The binder covers a patch of strands and loops on a cupin domain-containing protein from Betaproteobacteria, where aromatic and aliphatic side chains lie among charged ones. All structures here are computed, and every effect on binding is a judgment drawn from a predicted interface, not a measurement.

Target: MDRTEPIVAEDIAADSTVGYPEPFRTRMGKANWRALGDHFGLTQFGVSFETLEPNAQSSVRHWHTLADEFLYVIEGELSLRTNDGEFLLQPGACMGFKAGDKNAHHLINRSAALAKFIVVGSRVPGDMAFYPDDDLAVFVTEHGRRAVHKDGTPYPSPPSET

Starting binder: MRFRPFFEGEEELTPEDRYQMARQLANYYANKYLEEKRRGELEDITDEDIYREVESMVSRISGDRDDDIIRAVAEELIKKLR

The predicted pose of the binder on its target:
Amino acid sequence: MDRTEPIVAEDIAADSTVGYPEPFRTRMGKANWRALGDHFGLTQFGVSFETLEPNAQSSVRHWHTLADEFLYVIEGELSLRTNDGEFLLQPGACMGFKAGDKNAHHLINRSAALAKFIVVGSRVPGDMAFYPDDDLAVFVTEHGRRAVHKDGTPYPSPPSET
Amino acid sequence: MRFRPFFEGEEELTPEDRYQMARQLANYYANKYLEEKRRGELEDITDEDIYREVESMVSRISGDRDDDIIRAVAEELIKKLR
Repeated sequence: MDRTEPIVAEDIAADSTVGYPEPFRTRMGKANWRALGDHFGLTQFGVSFETLEPNAQSSVRHWHTLADEFLYVIEGELSLRTNDGEFLLQPGACMGFKAGDKNAHHLINRSAALAKFIVVGSRVPGDMAFYPDDDLAVFVTEHGRRAVHKDGTPYPSPPSET
Repeated sequence: MRFRPFFEGEEELTPEDRYQMARQLANYYANKYLEEKRRGELEDITDEDIYREVESMVSRISGDRDDDIIRAVAEELIKKLR
């Protein structure tokens, strides 16, 4: 049974888990995310409200083969790092990344204050994320994700976190 | 970027998952090879080398040899690189 009433996004419980294996997990810094779409039972795309402390990152810098991605800055300022360099984003700034476009991206909070943004991404089984700066790729299955080295060797799965 | 929590626990890849992983990893390397070759930075790669690399990659993905996937991915890669 999904919820039928509006809610303030920050009233949805935050989660601070990081899904990357080491050594990438430690690089993310302190952040949390709120699965807004999942709160309402949406399945075809993800909507995440993310909060980054100073020096935290949204992700490792990556691009997707099958998933579109969209971001919109809510509060604070964020540095968007792409193949074309860095762009300082203020509240109200937005950006989109089309599936298959190899312009790898992520956000870094280089400021001294909290920063907040919305990210939307399509959910497509068979999608793969490639990380041009790192020996990492992530394959998306119907039920989860699998991180591998670029030669296909799996990273160790973390122990069950539940 | 994070749209859903990562699923915990190991779930076996289906044959289709293994094929799609192998195909996308192979395409990633093929594109890099073609860019480097266009710049005159690499020597030609043989069909035998392609088969060997795909076989090794498939083995790493699935833990077992899968001749059907190896053949499909290698043949596709040979067409792309020739």

The binder's first helix lies across target F139, M128, F130 and K150. Its second helix reaches target D151, and its N-terminal loop runs past target W33 and R145. Mutations always refer to the binder, and each mutant is built on the running best, initially the starting design.

The first mutant combines R4H, Q24H and Y28D. R4 sits near the like-charged target R123, Q24 hydrogen bonds to target T65 and the G126 backbone, and Y28 rests against target F130 and K150, hydrogen bonding to the lysine. Predicted binding is sharply reduced. No reliable pose emerges, so there are no new contacts to read and no single mutation to blame.

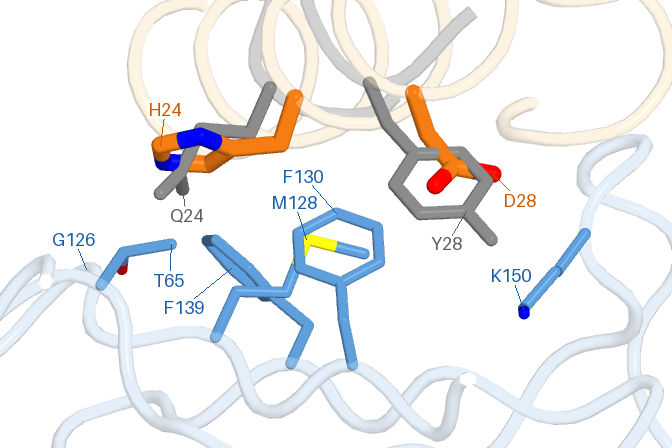
Q24H and Y28D near target T65, F130 and K150, with old side chains gray, new ones orange and target residues blue. In every panel, a dashed line is a polar contact in that particular model; the text counts only contacts that most of the models share.

Y28Q alone replaces the ring that meets target F130 and K150. Predicted binding is essentially unchanged. Glutamine lies against target W63 and F130, while both it and binder Y29 lose hold of K150. The new packing may offset that loss.

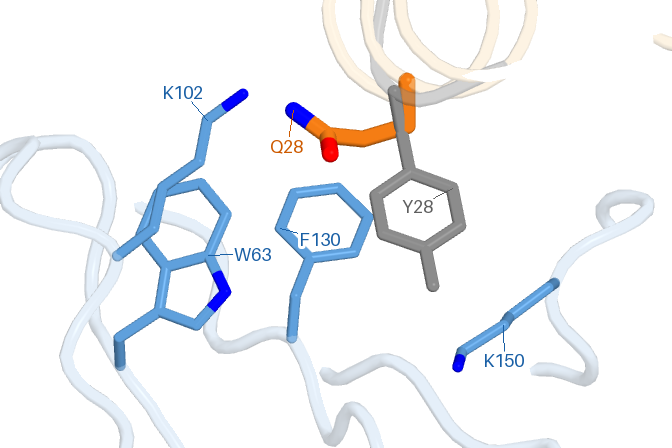
Y28Q with target W63, K102, F130 and K150.

M57R alters a second-helix residue that only grazes target D151. Predicted affinity is lower. Arginine hydrogen bonds to the target K150 backbone, but binder R60 loses its bond to the D151 backbone. A second long, positive side chain may disturb its neighbor.

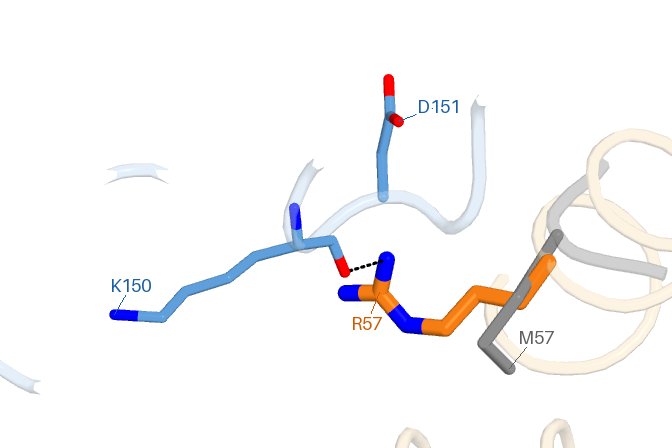
M57R beside target K150 and D151.

N31D changes a first-helix asparagine that brushes target K102. Predicted binding is improved, and this mutant becomes the running best. Aspartate forms a salt bridge with K102, the likely reason: a side chain of nearly the same shape now complements the lysine's charge. The binder's E11 backbone also gains a hydrogen bond to target R146.

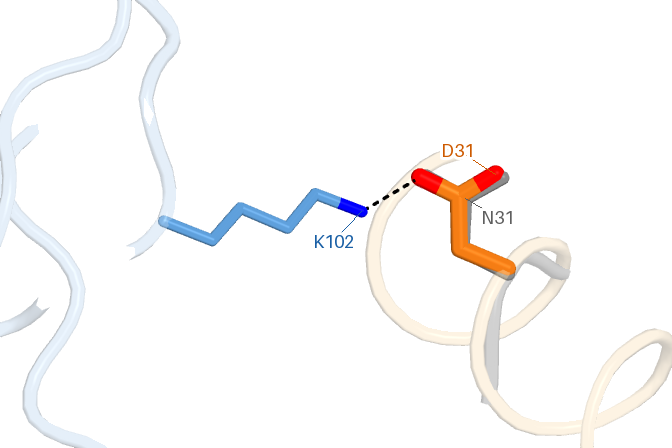
N31D and target K102.

M1Q replaces the terminal methionine, in faint contact with target V119. The mutant performs about the same in silico and is not kept. Glutamine merely skims target R145, and a new hydrogen bond from the binder's R4 backbone to that arginine brings no evident benefit.

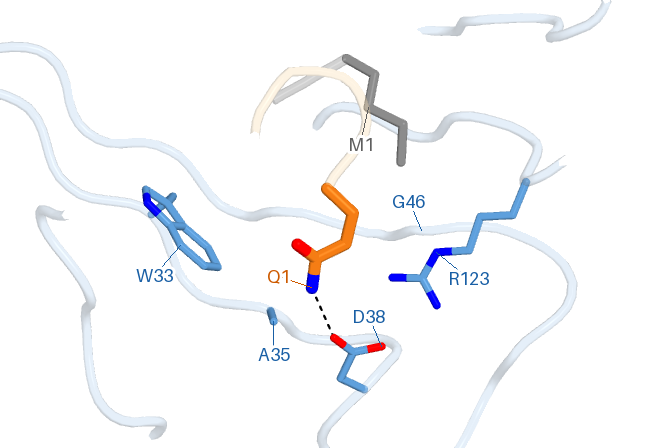
M1Q with target W33, D38 and R123, the old binder overlaid on the new pose.

M57I, R60N and D68E come together. M57 grazes target D151, R60 makes a salt bridge with D151 and a hydrogen bond to its backbone, and D68, in the third helix, has no steady partner. Predicted affinity is higher, and all three are carried forward. N60 keeps the backbone bond and packs against target D151 and G152, while I57 still only grazes and E68 stays out of contact. The salt bridge is apparently dispensable. A compact amide may fit this loop better, though no mutation can take sole credit.

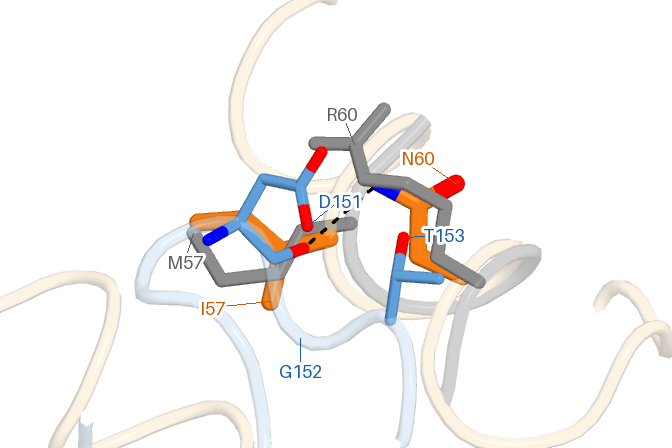
R60N and M57I by target D151, G152 and T153.

Next are M1S, Q24G and E53R. M1 now lightly touches target H64, E69 and R145, Q24 hydrogen bonds to target T65 and G126 and lies against M128 and F130, and E53 has no stable contact. Predicted binding holds level. S1 makes only glancing contacts, R53 makes no steady ones, G24 loses the hydrogen bonds, and binder R2 loses a salt bridge with target E50. The contacts do not explain this tolerance.

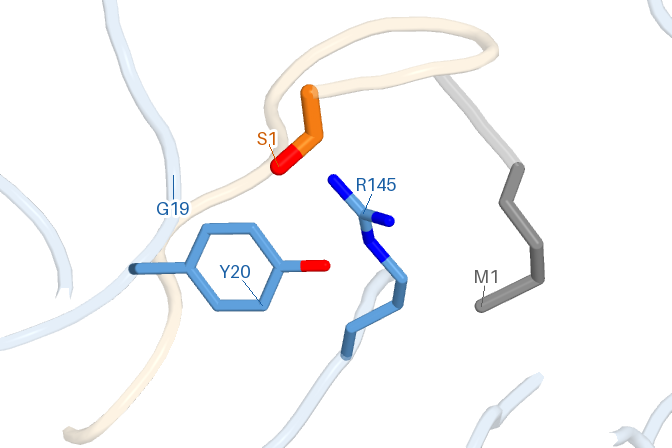
M1S near target G19, Y20 and R145, with the old binder superimposed on the new pose.

F3H, D17N and N60D follow. F3 lies on the target strands carrying G46 to S48 and V119 to G121, D17 meets target F139 and T141, and N60 bonds to the target D151 backbone. This mutant underperforms in silico. H3 leaves the strands, N17 keeps only F139, and D60 loses its hydrogen bond while placing negative charge beside D151. Repulsion is a plausible contributor, though it is not isolated.

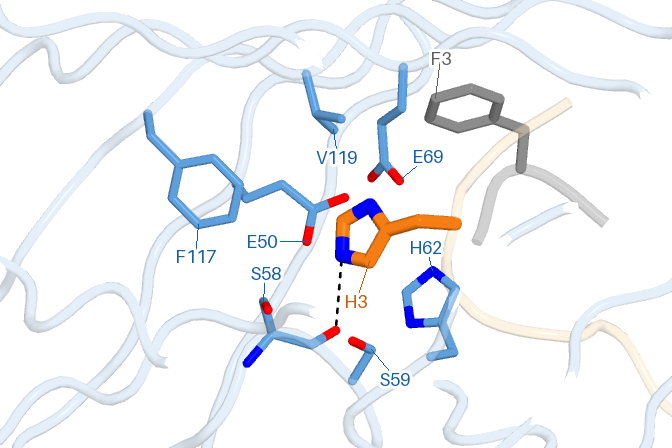
F3H with target E50, S58 and V119, the old binder laid over the new pose.

M1S by itself removes the methionine that skims target H64, E69 and R145. Predicted affinity stays about the same. Serine only brushes R145, suggesting that this side chain contributes little.

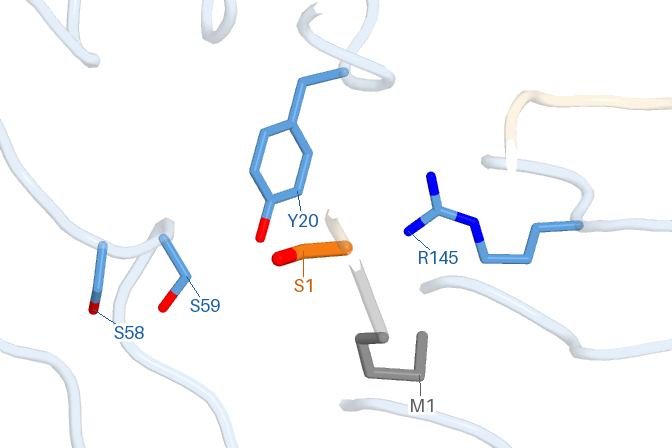
M1S near target Y20, S58 and R145, with the old binder overlaid on the new pose.

F3Y, D17E and R65E change the ring on the target strands, the aspartate against target F139 and T141, and a loop residue with no steady partner. Predicted binding is unchanged. Y3 moves to target G19, Y20 and R145, E17 keeps the aspartate's partners, and E65 remains free. The N-terminal loop seems to have more than one acceptable resting place.

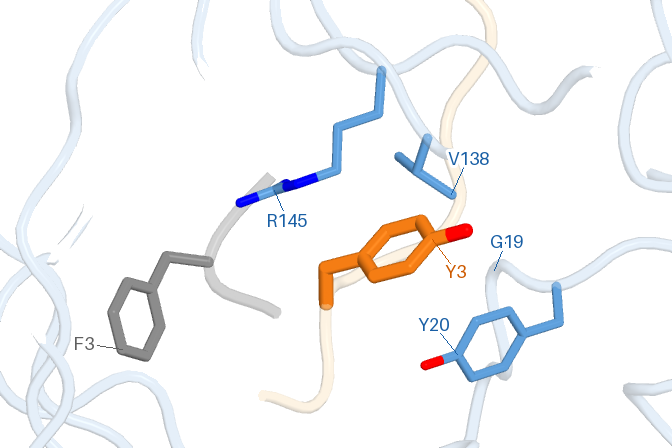
F3Y with target G19, Y20 and R145, the old binder superimposed on the new pose.

Another mutant joins F3Y with F6E and F7W. F3 covers the strands, while F6 and F7 lightly touch target R145, P158 and nearby residues. In silico, it matches the running best. Y3 settles on target R145, E6 skims H143 to R145, and W7 lies against R146, A147, S157 and P158. The larger ring's packing may balance the loss of the strand contacts and of binder R2's salt bridge.

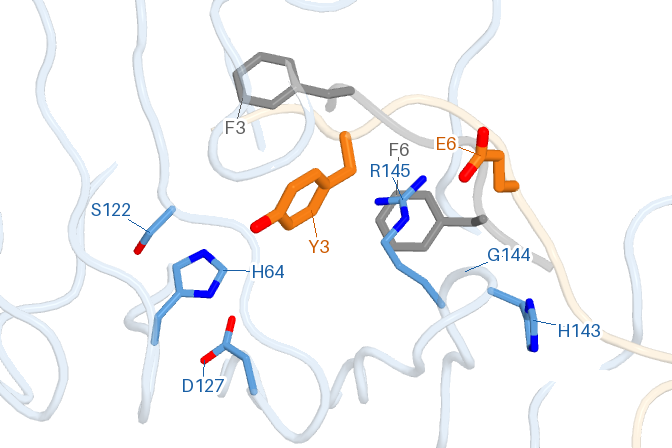
F3Y and F6E near target H143, G144 and R145, with the old binder laid over the new pose.

Q20L swaps a first-helix glutamine resting on target F139. Predicted affinity hardly moves. Leucine rests on the same ring, so the glutamine's hydrocarbon portion may already supply what this spot needs.

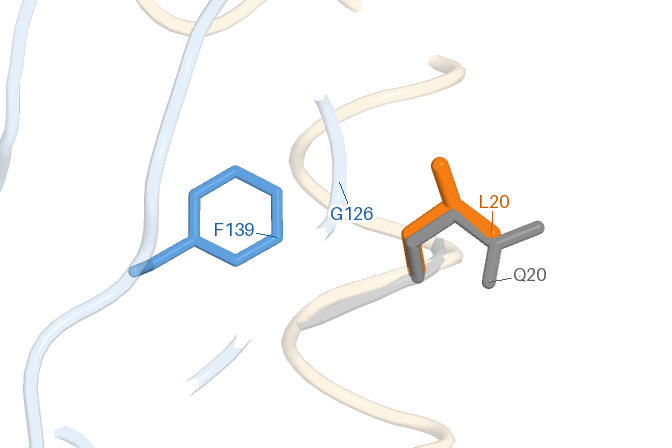
Q20L with target G126 and F139.

R18N alters a first-helix residue with no lasting target contact. Predicted binding is unchanged. Asparagine finds no partner either, consistent with a position outside the interface.

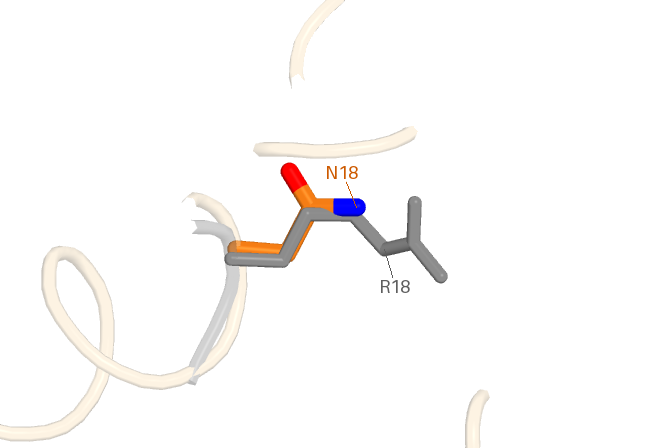
R18N, with no target residue close enough to draw.

Y28R, Y29L and N60T are tried together. Both tyrosines pack against and hydrogen bond to target K150, and N60 bonds to the neighboring D151 backbone. Predicted affinity is far lower. R28 keeps only target F130, L29 loses contact, T60 lies against target G152 and T153 without the hydrogen bond, and binder L25 slips off F130. Since Y28Q tolerated losing the tyrosines' K150 contacts, the cause may be the accumulated losses, or positive charge near that lysine.

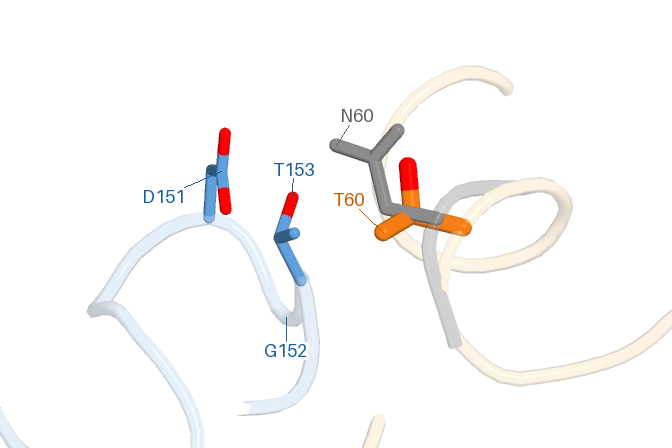
N60T beside target D151, G152 and T153.

D17E alone lengthens the acid that meets target F139 and T141. The mutant is level with the running best in silico. Glutamate keeps both partners, so either length appears to fit.

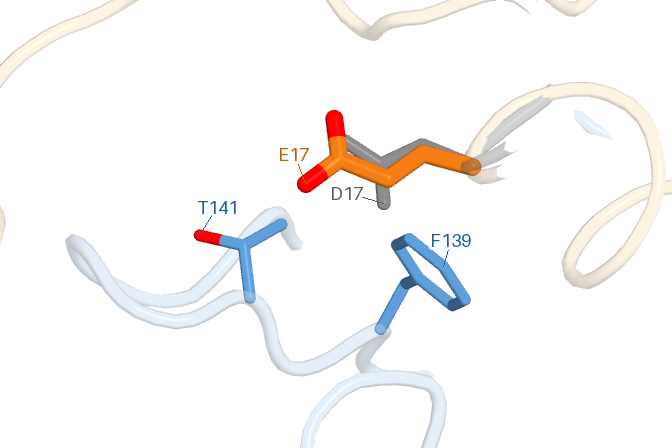
D17E with target F139 and T141.

P5Q, L25T and N60T replace a proline grazing target R145, a leucine nestled against target M128, F130 and K150, and the asparagine bonded to target D151. Predicted binding is reduced. Q5 skims target G19, T25 hardly reaches the leucine's partners, T60 again lacks the backbone bond, and binder Y28 loses its hydrogen bond to K150. A small polar residue probably fills this hydrophobic site poorly, although the other mutations may share the cost.

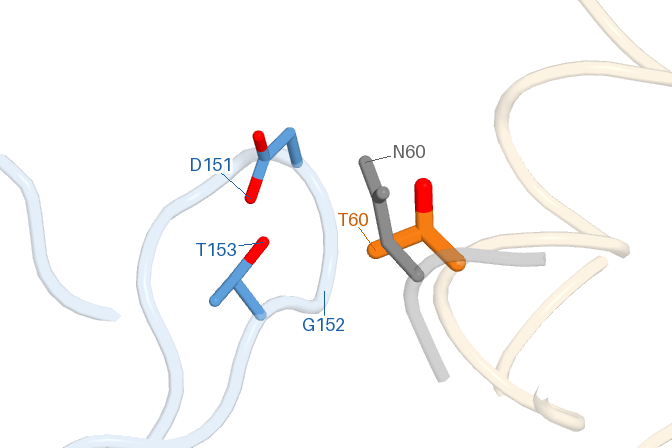
N60T with target D151, G152 and T153.

R2K, F3Y and F7E all fall in the N-terminal loop. R2 forms a salt bridge with target E50 and bonds to the S58 backbone, F3 covers the strands, and F7 brushes target R145, R146, S157 and P158. Predicted binding is about the same. The pose shifts: K2 keeps both polar interactions and adds target W33, Y3 lies against target R145, and E7 loses contact. Again, the loop appears adaptable.

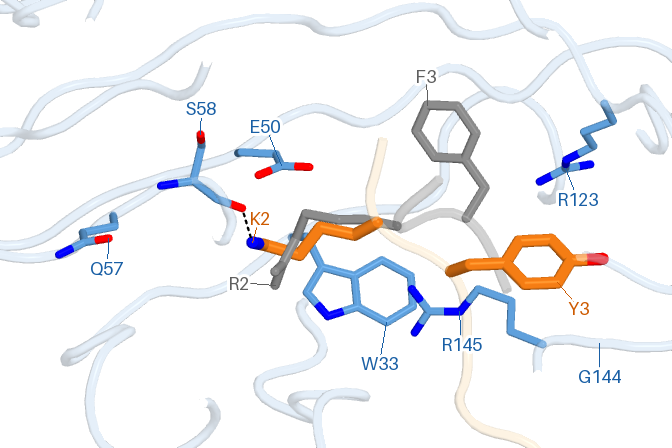
F3Y and R2K with target W33, E50, S58 and R145.

The best design overall carries N31D, M57I, R60N and D68E. It outperforms the start in silico, and its interface is predicted with confidence.

Final binder: MRFRPFFEGEEELTPEDRYQMARQLANYYADKYLEEKRRGELEDITDEDIYREVESIVSNISGDRDDEIIRAVAEELIKKLR

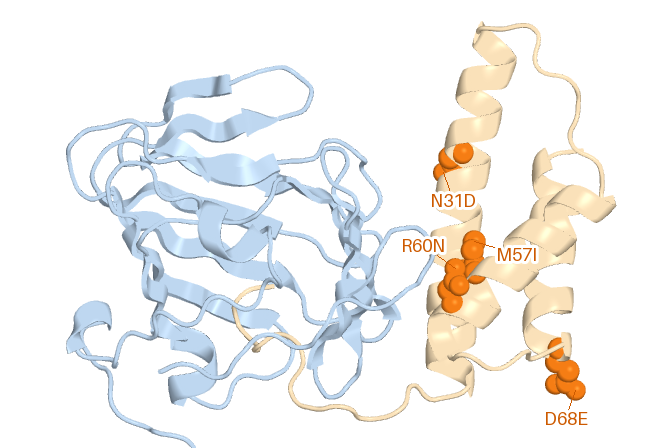
The final complex, target pale blue and binder pale orange, with side chains that differ from the start as orange spheres.

The predictions favor a first helix with hydrophobic side chains at its center: binder M21 against target F139 and V148, and L25 against target M128, F130 and K150. M21 is never varied, and L25 only alongside other mutations. Binder Y28 and Y29 hold target K150, though glutamine can stand in at 28. The clearest single gain is an acid at binder position 31, facing target K102. At 60, the favored design has asparagine bonded to the target D151 backbone, with isoleucine at 57.

Binder position 17 accepts either acid, 20 takes glutamine or leucine, and the N-terminal loop tolerates many changes without predicted gain. Arginine at 57 is disfavored. On the weaker evidence of combined mutants, the predictions also argue against charge at 28, a small polar residue at 25, and aspartate or threonine at 60.